Scientist: How does a minibinder grip a site rich in small polar side chains, where hydrogen bonds must compete with water? The target is the type III secretion chaperone CesT from Photobacterium.

Target: MNKEAWQKALAEVTGSPLGFDENDVASINHPSLSLTVNFYYRPDGVVLYSQVGRVNHDQQLRELLAANCMWQQTNGATLSVFEGNQVLLAYLFTAEQALQWAHQYNQFLQAAAFWAEKLISPDETALDETASDETVSAFADLTPSAIASASFV

Starting binder: SERLVRTFRLVYRDEKGKRYDFIVEVYRVEGGYNVRLKPDSENASKLGNLPMYNIIDPEDEKETQTDEALEAFLKKQVRRFLRQRPLR

Predicted complex (target, then binder):
């Protein structure tokens, strides 16, 4: 299959249009899963990959190796470490597997979401909290201590 | 046919506090949004070209019902994409 045929087929599988850039990469953001799935076009197929977290402790490396064992905790994908501490989940789509792409994409999303949840670090949580920490202060007993008349707006 | 629906400036800070400025162009497409990031600072320019990418519509339609909600939703997704960006 050529690149254009891959783009069309993957758009049907993912439910989103996608286009490979000049580096043969495309991306789809899944907001409900808090995930980006990247697609790398190669002559032998398309590599799906997601950065699902970081290694904070060496013990996590053993956990990653155990998870790859027989692919039973990765739904057929592979966990790896990139640039010293970034954890990637990756899977190769081949043209010969076209009947399985929709099922395997869903399996990849499930595995990526599971590992992203399992690998949440304090730093990632802190980066996300600035958008979500708005509800707590709204009812600090409704006493803007300076008061309060200024806070009613 | 892509339709430009929003343009906004985004300030992104990485885990080390380094600041990146972008102009974000957002186009409506079937099932979501096509997003284009244009560097608007020297730090952002040094990241190189970021791929074109799409954001799937949220399951909760409240996230896109008002212009304010939509922009907040899009900013959150773009920040997440930058944190999870493709290998380069």
């Amino acid at each position: 299959m050529n690149k254009e045929a891959w783009q069309k087929a993957l758009a049907e599988v993912t439910g989103s249009p996608l286009g490979f850039d000049e580096n043969d990469v495309a991306s789809i953001n899944h907001p409900s899963l808090s995930l980006t799935v990247n697609f790398y076009y190669r002559p032998d197929g398309v590599v799906l990959y997601s950065q699902v977290g970081r290694v904070n402790h060496d013990q996590q490396l053993r956990e990653l190796l155990a998870a790859n064992c027989m692919w039973q905790q990765t739904n057929g994908a592979t966990l790896s470490v990139f640039e010293g501490n970034q954890v990637l989940l990756a899977y190769l789509f081949t043209a010969e597997q076209a009947l399985q792409w929709a099922h395997q994409y869903n399996q990849f999303l499930q595995a990526a979401a599971f590992w992203a949840e399992k690998l949440i670090s304090p730093d990632e949580t802190a980066l996300d909290e600035t958008a979500s920490d708005e509800t707590v202060s709204a009812f600090a007993d409704l006493t803007p201590s300076a008061i309060a008349s200024a806070s009613f707006v | 046919s892509e339709r430009l629906v929003r343009t906004f400036r985004l300030v992104y800070r990485d885990e080390k506090g380094k600041r990146y400025d972008f102009i974000v162009e957002v186009y409506r497409v079937e099932g979501g949004y096509n997003v284009r990031l244009k560097p608007d600072s020297e730090n952002a320019s040094k990241l190189g070209n970021l791929p074109m990418y799409n954001i799937i519509d949220p399951e909760d339609e409240k996230e896109t019902q008002t212009d304010e909600a939509l922009e907040a939703f899009l900013k959150k997704q773009v920040r997440r994409f930058l944190r999870q960006r493709p290998l380069r």

Colleague: The binder pairs its fourth strand with target Ser27 and Asn29 and rests its third helix against target Pro31, Ser34 and Thr36. All structures and binding changes here are computed, not measured. Residues are the binder's unless we call them the target's.

Scientist: Loop residue Glu30 grazes target Pro17, loop residue Ile56 contacts target Ser16, Ile28 and Asn29, and helical Phe81 meets target Ser27 and Thr36. Do E30W, I56T and F81Q make a better or worse binder?

Colleague: A far worse one, by prediction, with no reliable placement. Losing two hydrophobic contacts may contribute.

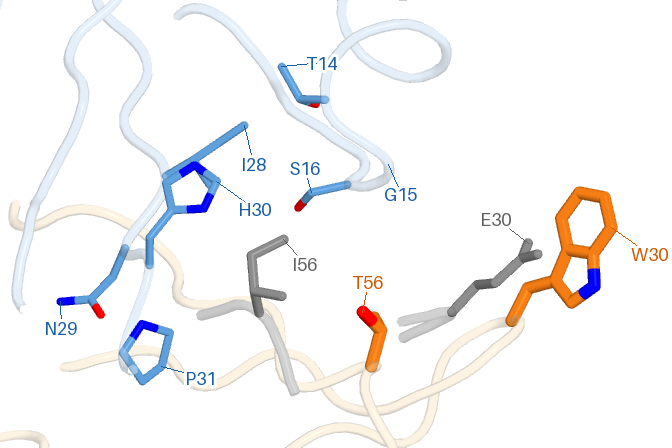
I56T and E30W overlaid on the earlier pose near target Ser16 and Ile28, with old side chains gray, new ones orange and target residues blue. Dashes in these pictures mark polar contacts in a single prediction; the text follows the consensus of the predictions, so the two can differ.

Scientist: In the helix, Phe73 touches target Pro31, and Gln84 hydrogen-bonds to target Ser34 and Thr36. Would an I56W, F73E, Q84L variant bind better or worse?

Colleague: Predicted binding drops sharply. The pose is uncertain, but lost packing and hydrogen bonds are plausible causes.

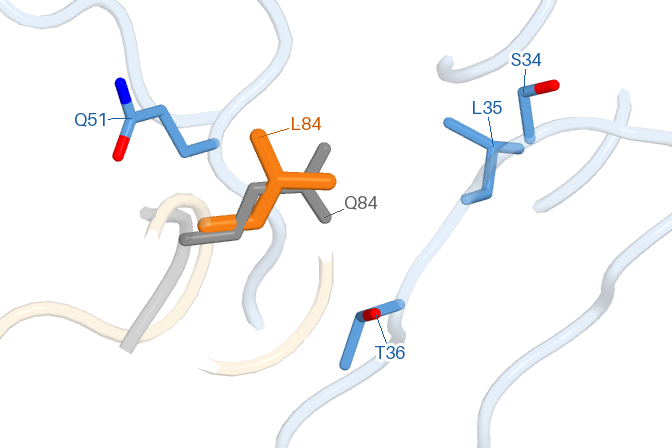
Q84L beside target Ser34 and Thr36.

Scientist: On the pairing strand, Pro51 touches target Asp21, and Asn54 hydrogen-bonds to target Ser16, Pro17, Ser27 and Asn29. Loop residue Pro86 meets target Val25 and Asn38. How would P51N, N54F and P86L change the interaction?

Colleague: They should strengthen it, and this becomes the parent sequence. The binder shifts: Phe54 lies against target Asn29, Tyr53 gains target Ser16 and Asn29, and Asn51 and Leu86 touch little. Replacing a strand proline may ease pairing, though this trial isolates nothing.

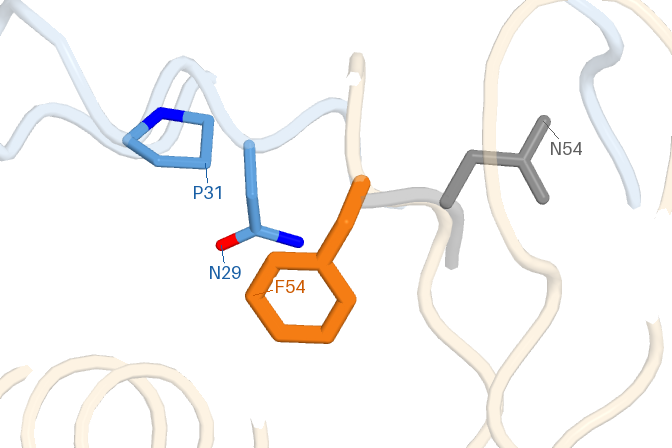
N54F near target Asn29 and Pro31, with the old binder overlaid on the new pose.

Scientist: First-strand Val11 grazes target Asp133, and Met52 grazes target Ser27 and Asn29. Suppose V11K and M52L were introduced?

Colleague: Binding would probably weaken greatly. Both contacts stay marginal and Arg79 gains target Ser132, which leaves the loss unexplained.

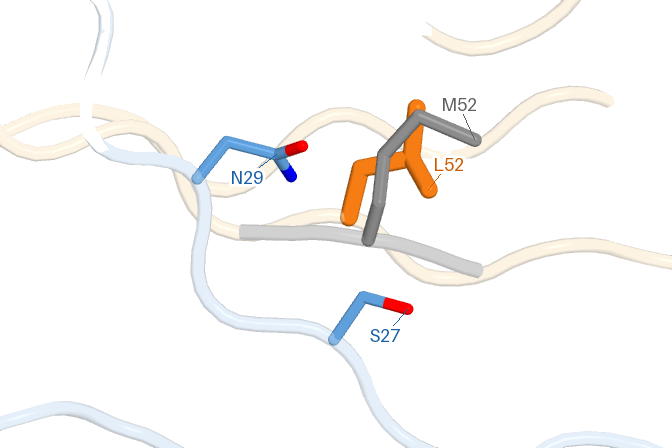
M52L beside target Ser27 and Asn29.

Scientist: Asn51 skims target Gly19, Asp21 and Ser27, while Met52 and Phe54 border target Asn29. Summarise the consequence of N51Y, M52H and F54Y.

Colleague: Reduced predicted binding. His52 meets target Gly19, and Tyr54 pairs with target Ser27 and Asn29, but Tyr53 loses a bond to the latter. The rearrangement may cost more than it gains.

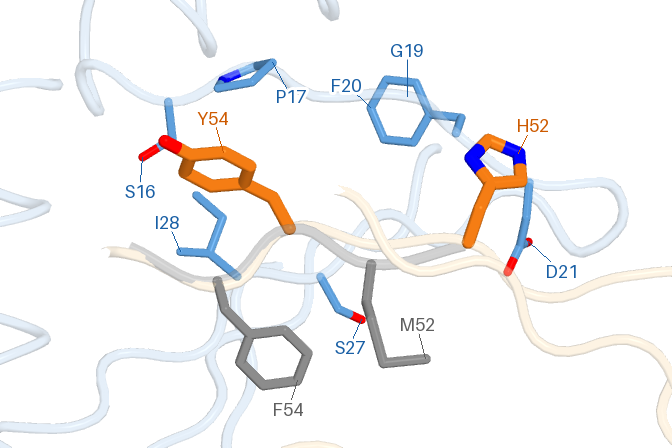
F54Y and M52H near target Ser16, Gly19 and Ser27, with the old binder overlaid on the new pose.

Scientist: On that strand, Leu50 brushes target Asp21 and Asn23; Ile55 touches target Ile28 and His30 and pairs with target Asn29. Do L50M and I55K favour or disfavour complex formation?

Colleague: They favour it in the model, and both join the parent sequence. Met50 stays peripheral, Lys55 keeps the backbone pairing, and a shift lets Asp57 hydrogen-bond to target Ser32. That may help, but neither substitution earns separate credit.

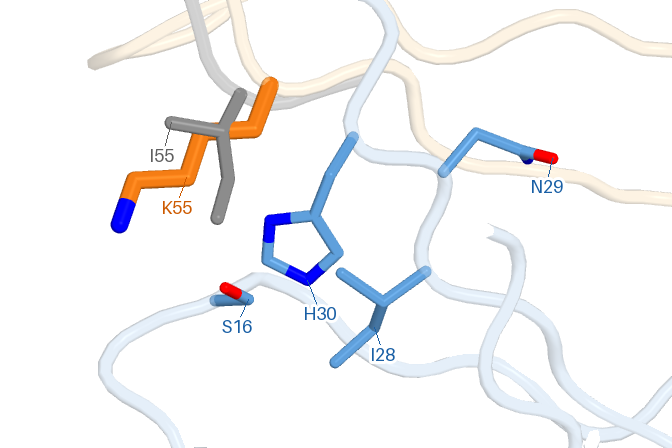
I55K beside target Ile28, Asn29 and His30.

Scientist: First-strand Arg13 forms a salt bridge with target Glu134, as helical Arg85 does with target Asp21. Do R13E and R85K make a better or worse binder?

Colleague: A worse one, as modelled. Both bridges vanish. Glutamate probably repels its acidic partner, and lysine may lack arginine's reach.

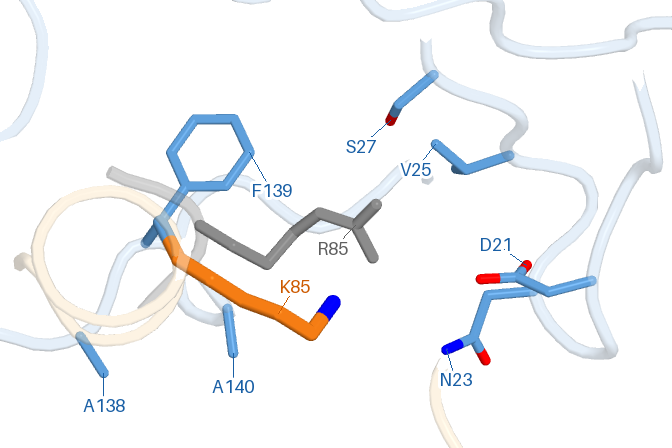
R85K near target Asp21 and Ala140.

Scientist: Lys55 pairs with target Asn29. If I ordered K55F, would it bind better or worse?

Colleague: Worse, by prediction, although the pairing survives and Phe55 contacts target His30. The pose moves, so the ring may seat the strand less well.

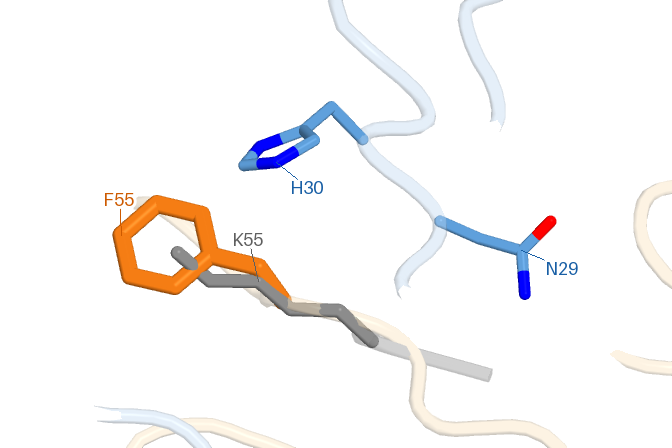
K55F beside target Asn29 and His30.

Scientist: Gln84 now only skims target Thr36 and Gln51. How would Q84M change the interaction?

Colleague: It likely wouldn't, and the parent sequence stays. Met84 bonds to target Gln51 through its backbone, which presumably needs no particular side chain.

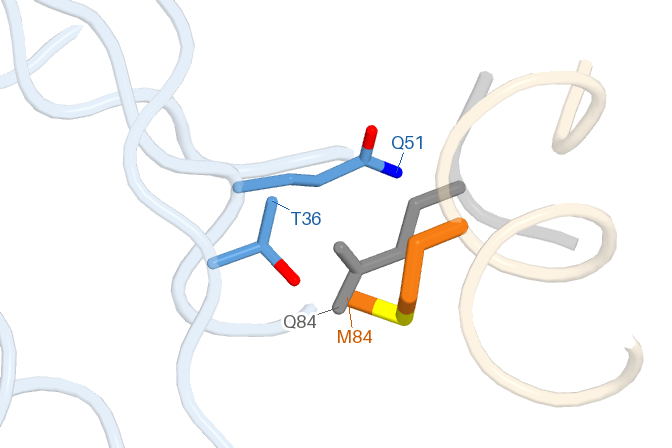
Q84M beside target Thr36 and Gln51.

Scientist: Met52 and Lys55 still border target Asn29, and helical Gln77 rests on target Pro31. Suppose M52F, K55L and Q77F were introduced?

Colleague: Expect much weaker binding. Phe52 gains packing, but Tyr53 and Asp57 each lose a hydrogen bond, and Phe73 leaves target Pro31. Added bulk may displace its neighbours.

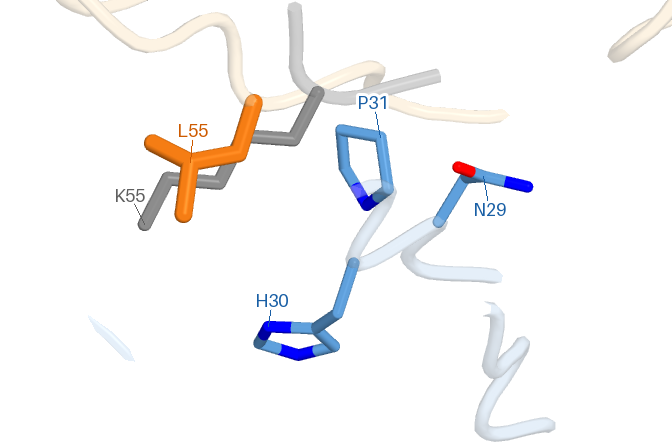
K55L near target Asn29, His30 and Pro31.

Scientist: Arg13 bridges to target Glu134, and helical Arg80 hydrogen-bonds to target Ser34. Summarise the effect of R13W with R80D.

Colleague: Greatly reduced computed binding. Neither new residue holds a contact, and Gln77 and Phe81 lose their packing, suggesting an unseated helix.

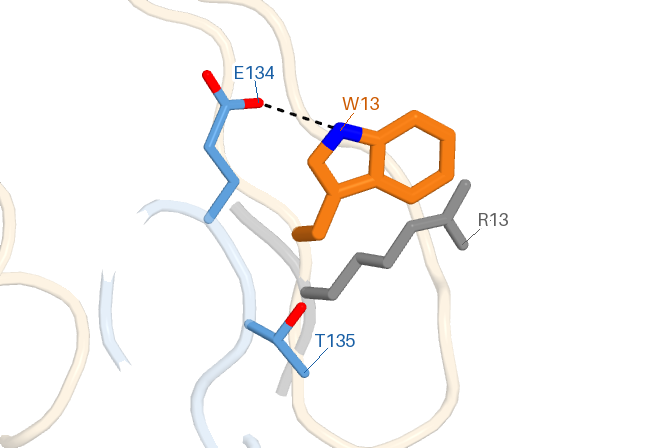
R13W near target Glu134 and Thr135.

Scientist: First-strand Arg9 has no lasting contact, and third-strand Asn34 grazes target Pro17. Is the complex favoured or disfavoured by R9K with N34H?

Colleague: Strongly disfavoured, in the prediction. Their own contacts are unchanged, but Tyr53 loses backbone pairing with target Ser27, so the effect may be indirect.

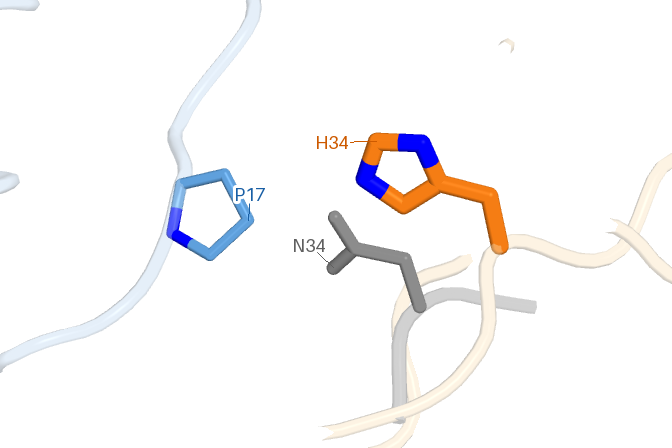
N34H beside target Pro17.

Scientist: Loop residue Asp57 touches and hydrogen-bonds to target Ser32. Does D57W make a better or worse binder?

Colleague: A far worse one, as computed. The pose shifts, yet Trp57 keeps both contacts, so they don't explain it.

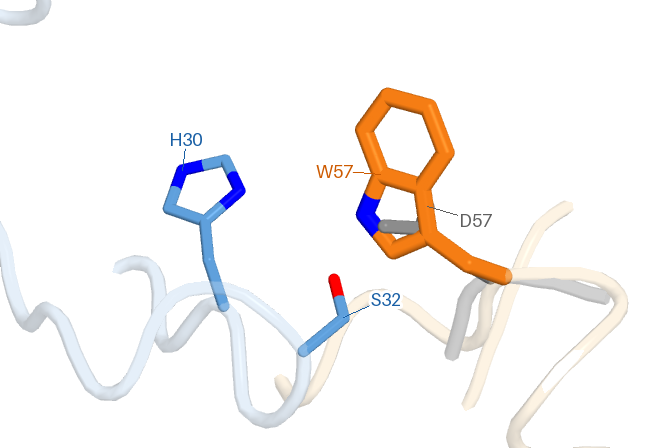
D57W near target His30 and Ser32.

Scientist: Arg13 holds target Glu134, and Phe81 leans on target Thr36. Would an R13I, F81K variant bind better or worse?

Colleague: Predicted binding falls steeply. Lys81 still meets target Thr36, but the bridge at position 13 disappears, as does Glu15's with target Arg54. Those lost charge pairs probably contribute.

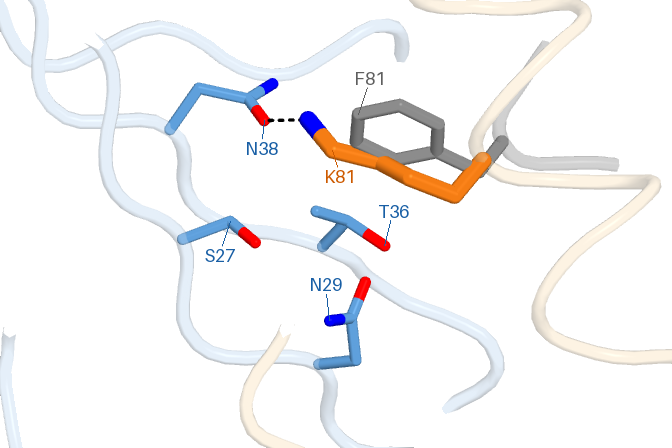
F81K near target Ser27 and Thr36.

Scientist: Phe54 lies against target Asn29. How would F54N change the interaction?

Colleague: It is predicted to strengthen it, so the original asparagine returns to the parent sequence. Asn54 hydrogen-bonds to target Asn29, and Met52 and Lys55 gain packing, though Tyr53 and Asp57 each lose a bond. An amide seems to suit the target's amide better than a ring, so the earlier triple substitution may have succeeded despite N54F.

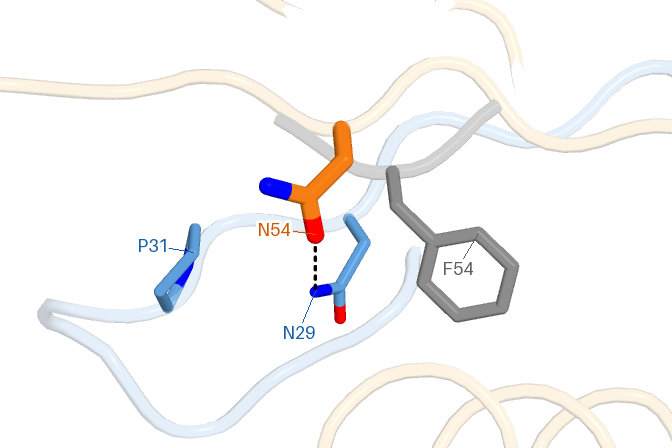
F54N beside target Asn29 and Pro31.

Scientist: Lys55 now contacts target Ile28, Asn29 and His30, Arg80 touches target Ser34, and Arg9 remains unengaged. Suppose R9M, K55N and R80A were introduced?

Colleague: Binding would probably be far weaker. Asn55 keeps only the backbone pairing, Ala80 hardly reaches the target, and Gln84 and Arg85 lose bonds to target Gln51 and Tyr49. Shorter side chains may leave strand and helix unsupported.

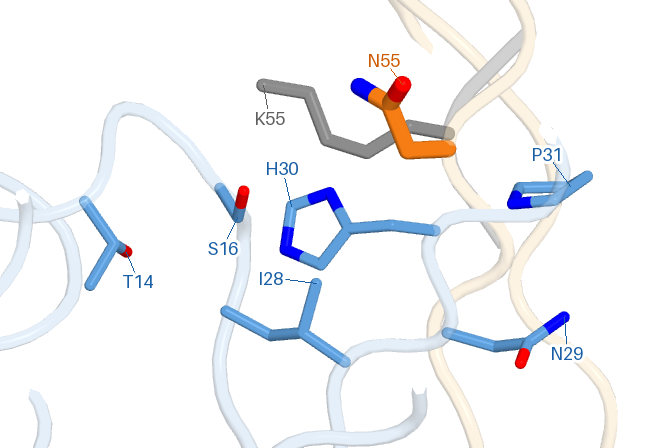
K55N near target Ile28, Asn29 and His30.

Scientist: Val11 brushes target Glu134. Summarise the consequence of V11Q.

Colleague: Essentially unaltered predicted binding, so it isn't kept. Gln11 makes no lasting contact, and there was probably little to lose.

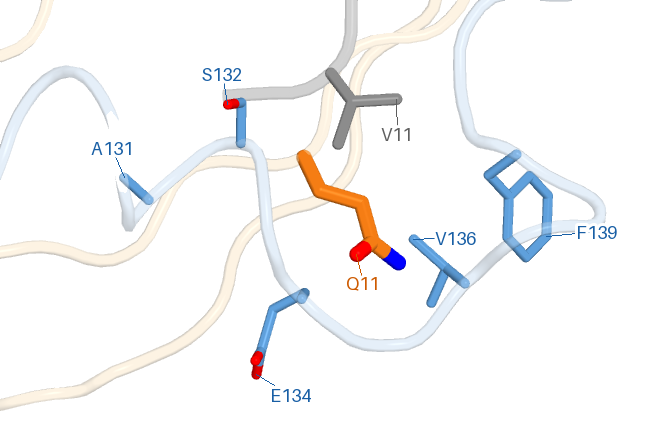
V11Q near target Ser132 and Glu134.

Scientist: Which design is best overall?

Colleague: The one carrying L50M, P51N, I55K and P86L, predicted to bind far better than the start: SERLVRTFRLVYRDEKGKRYDFIVEVYRVEGGYNVRLKPDSENASKLGNMNMYNKIDPEDEKETQTDEALEAFLKKQVRRFLRQRLLR

Its interface is modelled confidently. The strand pairing has slid by one residue, with Tyr53 and Lys55 making the backbone bonds first assigned to Asn54 and Ile56. Leu86 now nestles against target Gln51, Phe82 and Leu88.

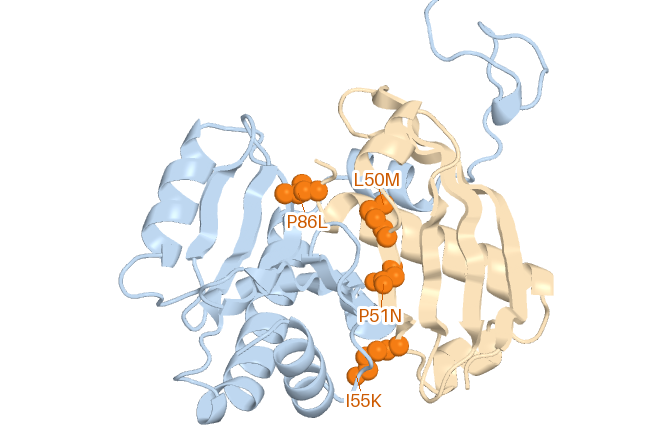
The final complex, with the target pale blue, the binder pale orange and side chains that differ from the start as orange spheres.

Scientist: So what does this target want?

Colleague: The predictions favour a strand paired with target Ser27 and Asn29, with an amide over phenylalanine at 54 and flexible lysine over phenylalanine at 55. At 57 they prefer small aspartate to tryptophan. Single substitutions support those choices.

The rest is inferred from contacts and combined substitutions. The models favour aromatic Phe73 and Phe81 against target Pro31 and Thr36, long polar side chains at 77 and 80, and salt bridges from Arg13, Glu15 and Arg85 to target Glu134, Arg54 and Asp21, respectively. They tolerate glutamine at 11 and methionine at 84, but disfavour breaking those charge pairs or crowding this polar strand with bulky hydrophobic groups.